A single phenylalanine lies among the leucines and valines of this site, on one of the target's strands. The target is a Bacteroidota protein containing a type I restriction enzyme R protein N-terminal domain, and the binder is a 93-residue helical minibinder. Every structure and outcome here comes from computation, and no affinity has been measured.

Target: MIPLNLPSFDIKLQGTREHPRIFDILRRRYISLTPEEWVRQSFIHYLIHHLGYPSTLLANEISLKVGQKTLRADSVLFNQSLQPRMIIEYKAPTIEITQKVFDQISAYNLLLHADYLIVSNGMKHYCCKMDYIGKKYLFLDHIPRYEEL

Starting binder: GFDLSDELSEEDEKVLKEVKKLLKKAGKAFEAGDEKEAMKLLSEAIKYVEKNGKEDNKPFEIVKIRILLFMQAIKNYFKDPTEEDEDDKDKNQ

Predicted starting complex, target first:
Amino acid sequence: MIPLNLPSFDIKLQGTREHPRIFDILRRRYISLTPEEWVRQSFIHYLIHHLGYPSTLLANEISLKVGQKTLRADSVLFNQSLQPRMIIEYKAPTIEITQKVFDQISAYNLLLHADYLIVSNGMKHYCCKMDYIGKKYLFLDHIPRYEEL
Amino acid sequence: GFDLSDELSEEDEKVLKEVKKLLKKAGKAFEAGDEKEAMKLLSEAIKYVEKNGKEDNKPFEIVKIRILLFMQAIKNYFKDPTEEDEDDKDKNQ
């Protein structure tokens, strides 16, 4: 796998070279390993083990059908009142993260009203905080630790 | 999209406050490992919004979507690890 700009973690791998699988610690099962999935699992381990995010408040791969559209969230952090606090979008390491990606996730967030948005391709990690009063989002200079939320 | 902060009446805020209470109780049930109680409370929250919210009101639509999102997260958390997930088939790209 491509080395990421994240610490190394003991991530469980399985399967064959042609059908590799990776353990998802939130869904508690092996799933197909892709470059994007490598980023997701590495980032989730980073949030939990380095940044103190409670694993019980994180969820991977949520999908809802709203009318004809399917609303997907790659990862969600919930607060103690079970409202979405943070939404996370992942890209494969070779995919450039542009303002267009943030415009898309922020439009999507109009339905969820989360306070933080993260986009990561495993090489660069961007976080913004929503300012609903000012109707804008503000980029942070780091991914916050859980106690900073 | 709709901004929740500027369009709420006092009646709407009262409804949303009651929903928040139900969500907090559902969260405690989830933390205690009680999937059945958590799902029951979330279903009650949806019914409360539908009974007391106005039709086609954006804040109540957002709240219902948030509740459905959390119900999906609870199902994913308690899902039997040996069960085949159709979402895994969609990600084999």
């Amino acid at each position: 796998m491509i080395p990421l700009n994240l610490p190394s973690f003991d991530i469980k791998l399985q399967g064959t070279r042609e059908h590799p699988r990776i353990f998802d610690i939130l869904r508690r099962r092996y799933i197909s390993l892709t470059p994007e999935e490598w980023v997701r699992q590495s980032f989730i381990h980073y949030l939990i083990h380095h940044l103190g995010y409670p694993s019980t408040l994180l969820a991977n791969e949520i999908s809802l059908k709203v009318g004809q559209k399917t609303l997907r969230a790659d990862s969600v952090l919930f607060n103690q009142s079970l409202q979405p606090r943070m939404i996370i979008e992942y890209k494969a390491p070779t995919i450039e993260i542009t303002q267009k990606v943030f415009d898309q996730i922020s439009a999507y967030n109009l339905l969820l009203h989360a306070d933080y948005l993260i986009v990561s391709n495993g090489m660069k990690h961007y976080c913004c905080k929503m300012d609903y009063i000012g109707k804008k989002y503000l980029f942070l200079d780091h991914i916050p630790r859980y106690e900073e939320l | 999209g709709f901004d929740l902060s500027d369009e709420l009446s006092e009646e709407d805020e009262k409804v949303l406050k009651e929903v928040k209470k139900l969500l907090k109780k559902a969260g405690k049930a989830f933390e205690a490992g009680d999937e059945k109680e958590a799902m029951k409370l979330l279903s009650e929250a949806i019914k409360y919004v539908e009974k007391n919210g106005k039709e086609d009101n954006k804040p109540f639509e957002i709240v219902k979507i948030r509740i459905l999102l959390f119900m999906q997260a609870i199902k994913n958390y308690f899902k039997d690890p040996t069960e085949e997930d159709e979402d895994d088939k969609d990600k084999n790209q």

## Candidate 1: N76Q

N76 lies in the binder's third helix, with no contacts to assign because the starting design cannot be placed reliably on the target. With N76Q, predicted affinity rises sharply, and this becomes the running best. Q76 rests against target R27 and I62 and hydrogen-bonds to the backbone of N60, while its own backbone bonds to R28. The extra methylene probably brings the amide within reach of N60.

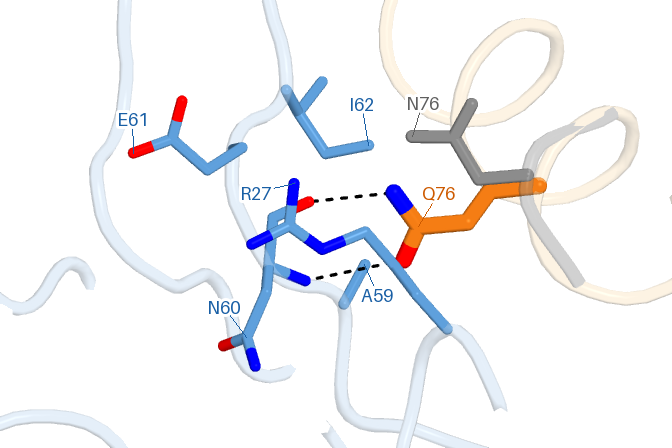
N76Q near target R27, N60 and I62, with the old side chain gray, the new one orange and target residues blue. In every panel, a dashed line is a polar contact in that particular model; the text counts only contacts that most of the models share.

## Candidate 2: A26K/P81F

Binder A26, in the first helix, grazes target L82, and loop residue P81 leans on target R28. The pair ranks far worse and is dropped. No dependable binding mode remains. Either a charge beside the leucine or the loss of proline's rigidity could be responsible.

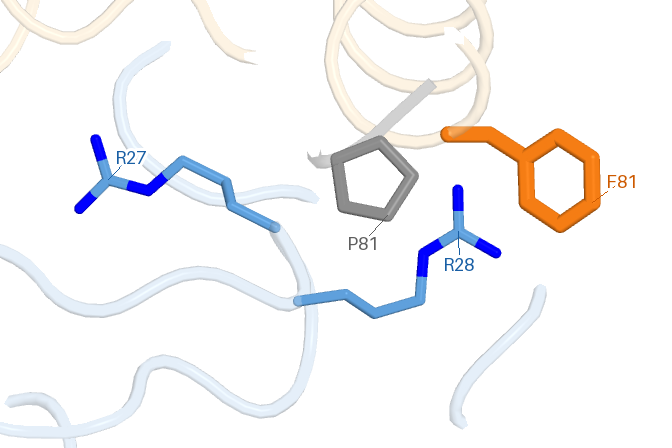
P81F beside target R27 and R28.

## Candidate 3: I65T/Y77K

In the third helix, I65 touches target V66 and L111, while Y77 lies against T56 and bonds through its backbone to R28. This candidate ranks better, and both substitutions carry forward. T65 still touches L111. K77 keeps the R28 bond and adds hydrogen bonds to the target backbone at S55, T56 and L58, although Q76 loses its own R28 bond. Lysine's amino group plausibly suits these carbonyls, but the comparison cannot divide the credit.

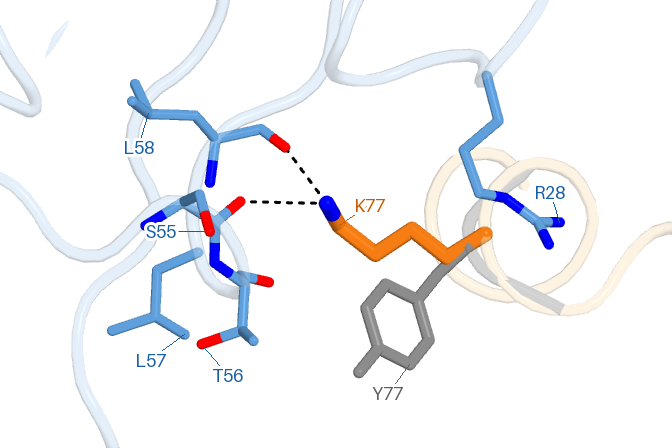
Y77K with target R28, S55, T56 and L58.

## Candidate 4: Q76N/K77Y

These reversions replace Q76, which contacts target R27 and N60, and K77, which bonds to R28 and the backbone around T56. Predicted affinity falls steeply, so the running best stands. The binder shifts, N76 only brushes target residues 60 to 62, and Y77 retains just the R28 bond. Losing both sets of side-chain hydrogen bonds is the likely cost.

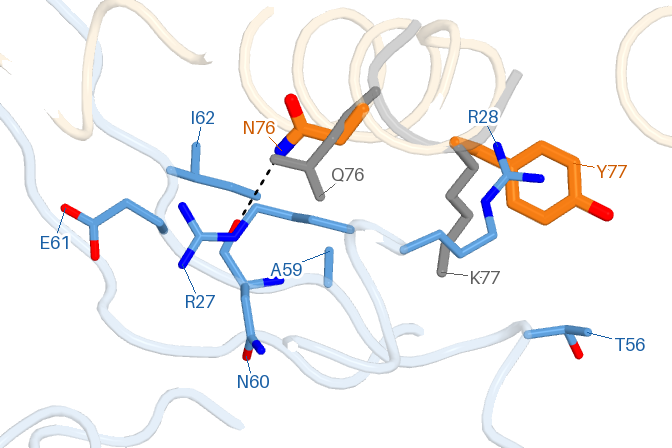
Q76N/K77Y near target R27, R28, T56 and N60.

## Candidate 5: F30Y/R66Q

F30, in the first helix, sits against target T56 and L82. R66, in the third, touches P84 and hydrogen-bonds to Q83 and the backbone of L112 and H113. The result ranks better and takes over as the running best.

Y30 adds a bond to the T56 backbone, presumably through its hydroxyl, and a contact with L57. Q66 preserves the bonds to Q83 and L112, and binder F2 settles against target M130, Y132 and K135. Any of these changes might explain the gain.

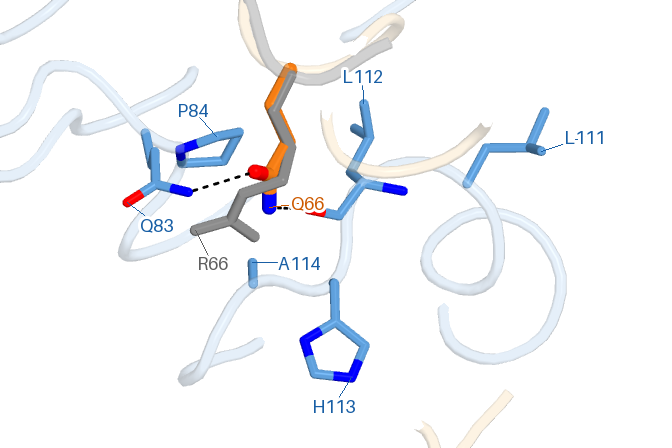
R66Q with target Q83, P84, L112 and H113.

## Candidate 6: L4F

L4, in the binder's N-terminal loop, touches target H113. The ranking is about level, and the substitution is not kept. F4 finds no lasting partner, suggesting that the H113 contact adds little.

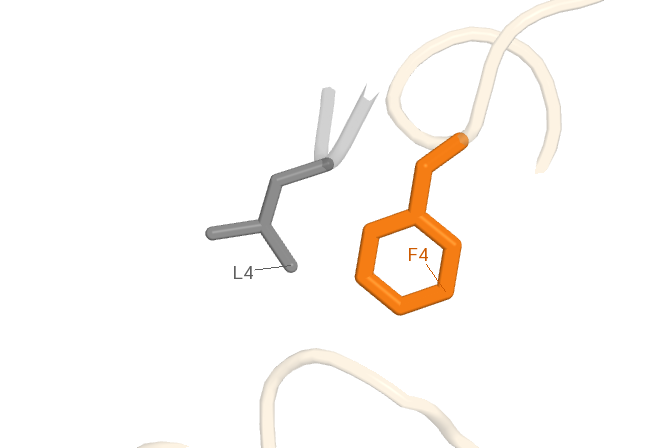
L4F, with the old binder laid onto the new pose and no target residue near enough to draw.

## Candidate 7: K58F

K58, in the third helix, skims target L110. Predicted affinity hardly moves, leaving the running best in place. F58 reaches L111, but binder F2 loses contacts and binder D87 approaches the like-charged target E61. Gains and losses may cancel.

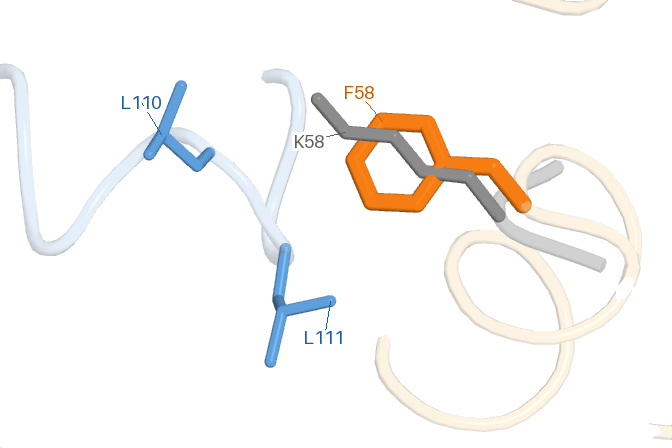
K58F beside target L110 and L111.

## Candidate 8: E61P/L69E

Both positions are in the third helix: E61 touches target L111, and L69 nestles among target I62, L64, V76, F78 and L112. The candidate ranks far worse and is discarded. P61 leaves the interface, and E69 retains only I62, F78 and L112. A carboxylate is probably costly in this hydrophobic patch, and proline may also disturb the helix.

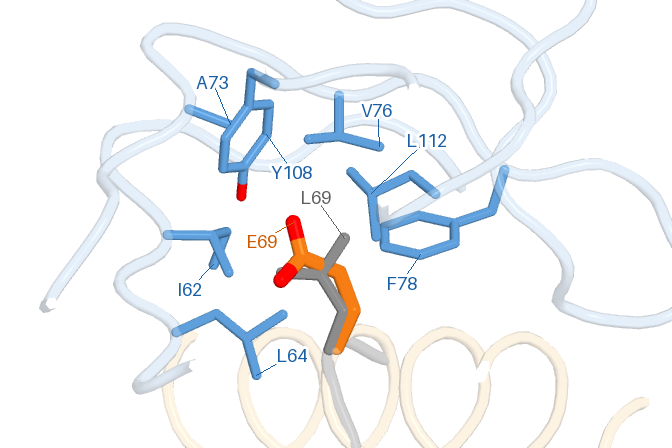
L69E among target I62, L64, V76, F78 and L112.

## Candidate 9: K77Y

In the running best, K77 bonds to target R28 and the backbone of S55 and L58. With tyrosine here, predicted affinity falls, so lysine stays. Y77 keeps the R28 bond and touches T56, but the S55 and L58 bonds disappear. This single substitution supports the idea that lysine's hydrogen bonds are worth more than the ring's packing.

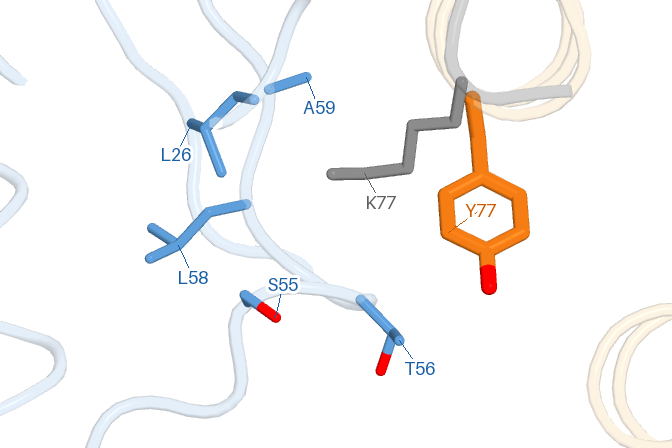
K77Y near target S55, T56 and L58.

## Candidate 10: L42F/L68I

L42, in the second helix, meets target L82, and L68, in the third, meets target L64. Predicted affinity drops substantially, and neither substitution survives. Both new residues keep the same partners, so their contacts do not explain the result. Binder F2 loses contacts, but it also does so in candidate 7 without a penalty.

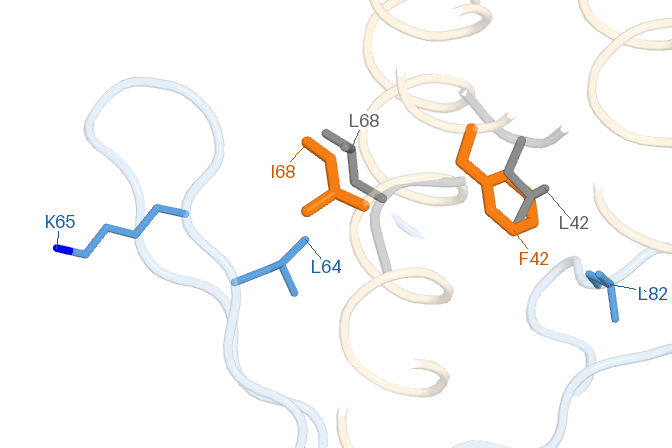
L42F/L68I with target L64 and L82.

## Candidate 11: Q66Y/K77A

Binder Q66 hydrogen-bonds to target Q83 and L112, and K77 to R28, S55 and L58. This combination ranks far worse and is set aside. Y66 keeps the L112 bond but loses the one to Q83, A77 merely grazes target residues 26 to 28, and the binder moves. Weakening two polar anchors together likely accounts for the drop.

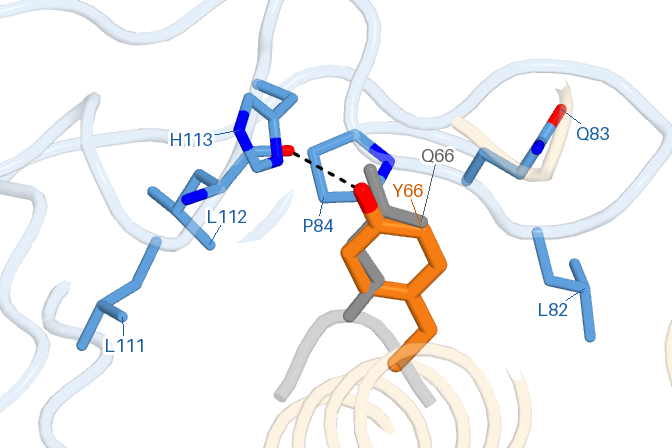
Q66Y with target Q83, P84 and L112.

## Candidate 12: N52Y

N52, in the second helix, has no persistent contact with the target. The ranking is essentially unchanged, as is the running best. Y52 also stays clear of the target, which probably explains the tolerance, although the pose shifts and binder F2 loses contacts.

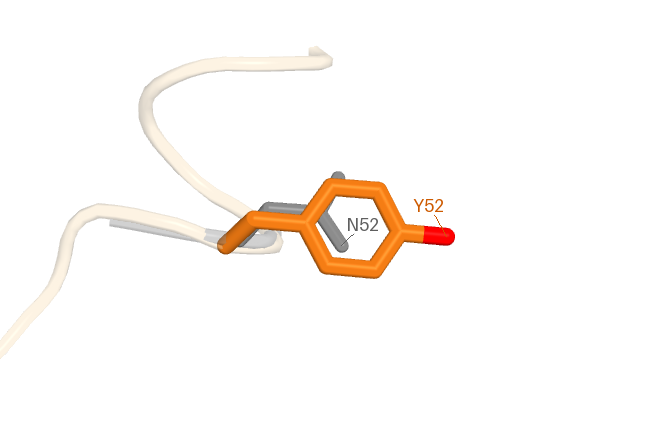
N52Y, with no target residue near enough to draw.

## Candidate 13: F2L/E31L

Loop residue F2 lies against target M130, Y132, K135 and K136, while E31, in the first helix, has no regular partner. Predicted affinity holds roughly steady, and the pair is not adopted. L2 only brushes target Q83, while L31 gains L57 and Q80. Either the F2 contacts matter little or L31 compensates for them.

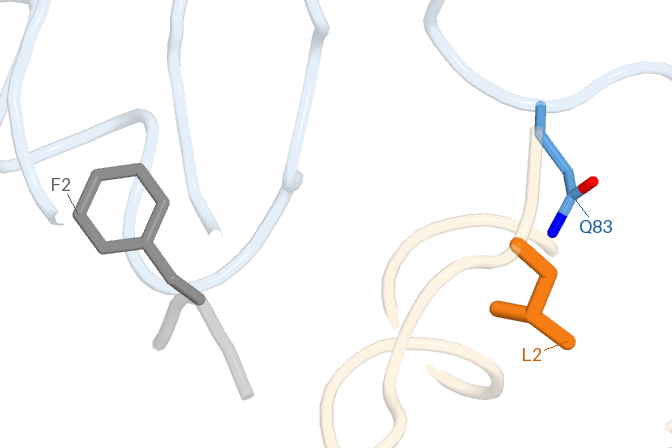
F2L near target Q83, with the old binder laid onto the new pose.

## Candidate 14: F2V/Q66D

This pair replaces F2, beside target M130 and Y132, and Q66, which bonds to Q83 and L112. A large fall in predicted affinity rules it out. V2 loses hold of the target, and D66 touches only P84. Aspartate is shorter than glutamine and cannot donate a hydrogen bond to a backbone carbonyl. That makes it the likelier cause, though it is not tested alone.

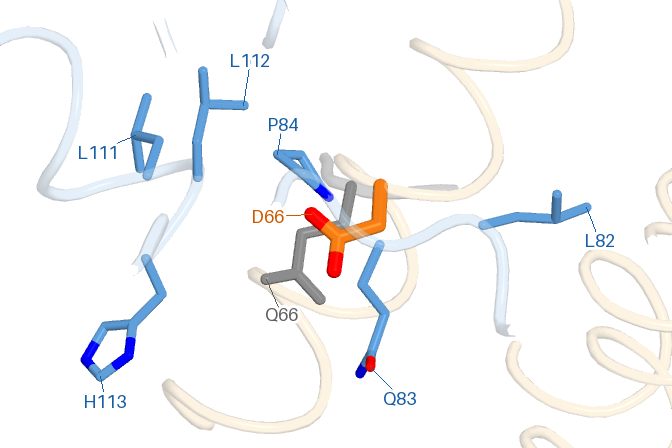
Q66D with target Q83, P84 and L112.

## Candidate 15: K20R/L69K

K20, in the first helix, hydrogen-bonds to target Q83, and L69 occupies the hydrophobic patch around F78. The candidate ranks far worse and is rejected. The binder can no longer be placed with confidence. K20R preserves charge, so burying lysine at 69 seems the more probable disruption.

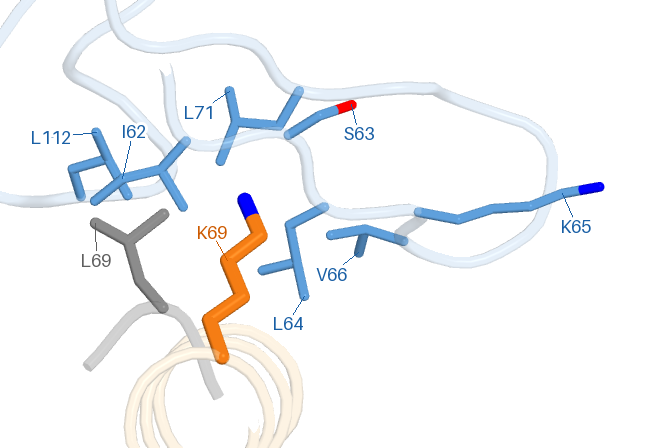
L69K near target I62, L64 and L112, with the variant laid onto the earlier design's pose.

## Candidate 16: L69G/K77V

Here the substitutions remove L69 from the F78 patch and the K77 side chain from target S55 and L58. Predicted affinity is much lower, and the running best holds. G69 scarcely reaches I62, L64 and F78, and V77 keeps only its backbone bond to R28. A new salt bridge from binder D88 to target R29 apparently cannot offset the lost packing and hydrogen bonds.

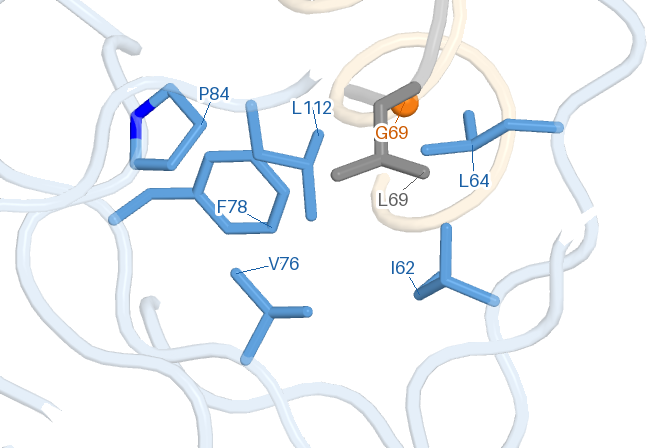
L69G facing target I62, L64, F78 and L112.

## Candidate 17: K20S/A26M

In the first helix, K20 bonds to target Q83 and A26 lightly touches L82. The pair ranks worse and is not retained. M26 makes fuller contact with L82, but S20 no longer reaches the target. The lost bond may contribute, although candidate 6 loses it harmlessly, so crowding by methionine is also possible.

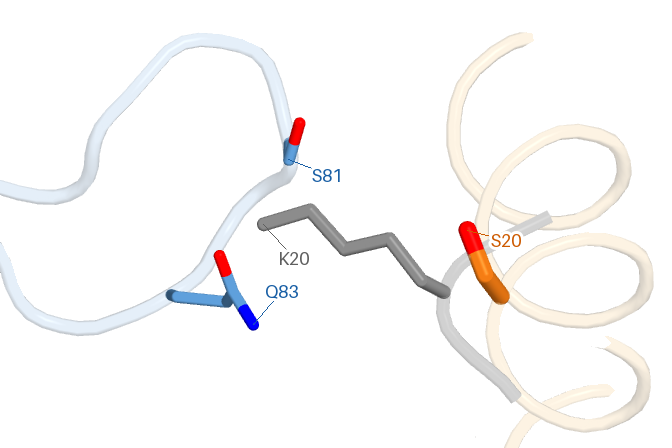
K20S near target S81 and Q83.

## What the predictions favor

The overall best is candidate 5, carrying F30Y/I65T/R66Q/N76Q/Y77K. It ranks far better than the start and has a confidently predicted interface.

Final binder: GFDLSDELSEEDEKVLKEVKKLLKKAGKAYEAGDEKEAMKLLSEAIKYVEKNGKEDNKPFEIVKTQILLFMQAIKQKFKDPTEEDEDDKDKNQ

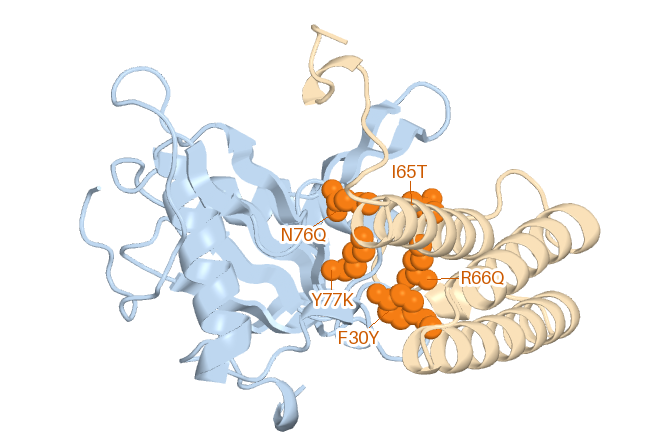
The final complex, with the target pale blue, the binder pale orange and side chains that differ from the start as orange spheres.

The predictions favor a third helix with a hydrophobic center and polar anchors on either side. Binder L69, flanked by L68, F70 and A73, covers the target patch around F78. Glutamine at 76 and lysine at 77 bond to the target backbone at N60, S55 and L58, and these are the preferences supported by single substitutions. Glutamine at 66 reaches target Q83 and L112, while tyrosine at 30 both bonds to T56 and covers L82, though neither is tested alone.

Avoid charge or glycine at binder position 69, aspartate at 66, a shorter amide at 76, and tyrosine or small nonpolar residues at 77, remembering that much of this evidence comes from paired substitutions. Adding aromatic bulk at 4, 52 or 58 brings no predicted gain.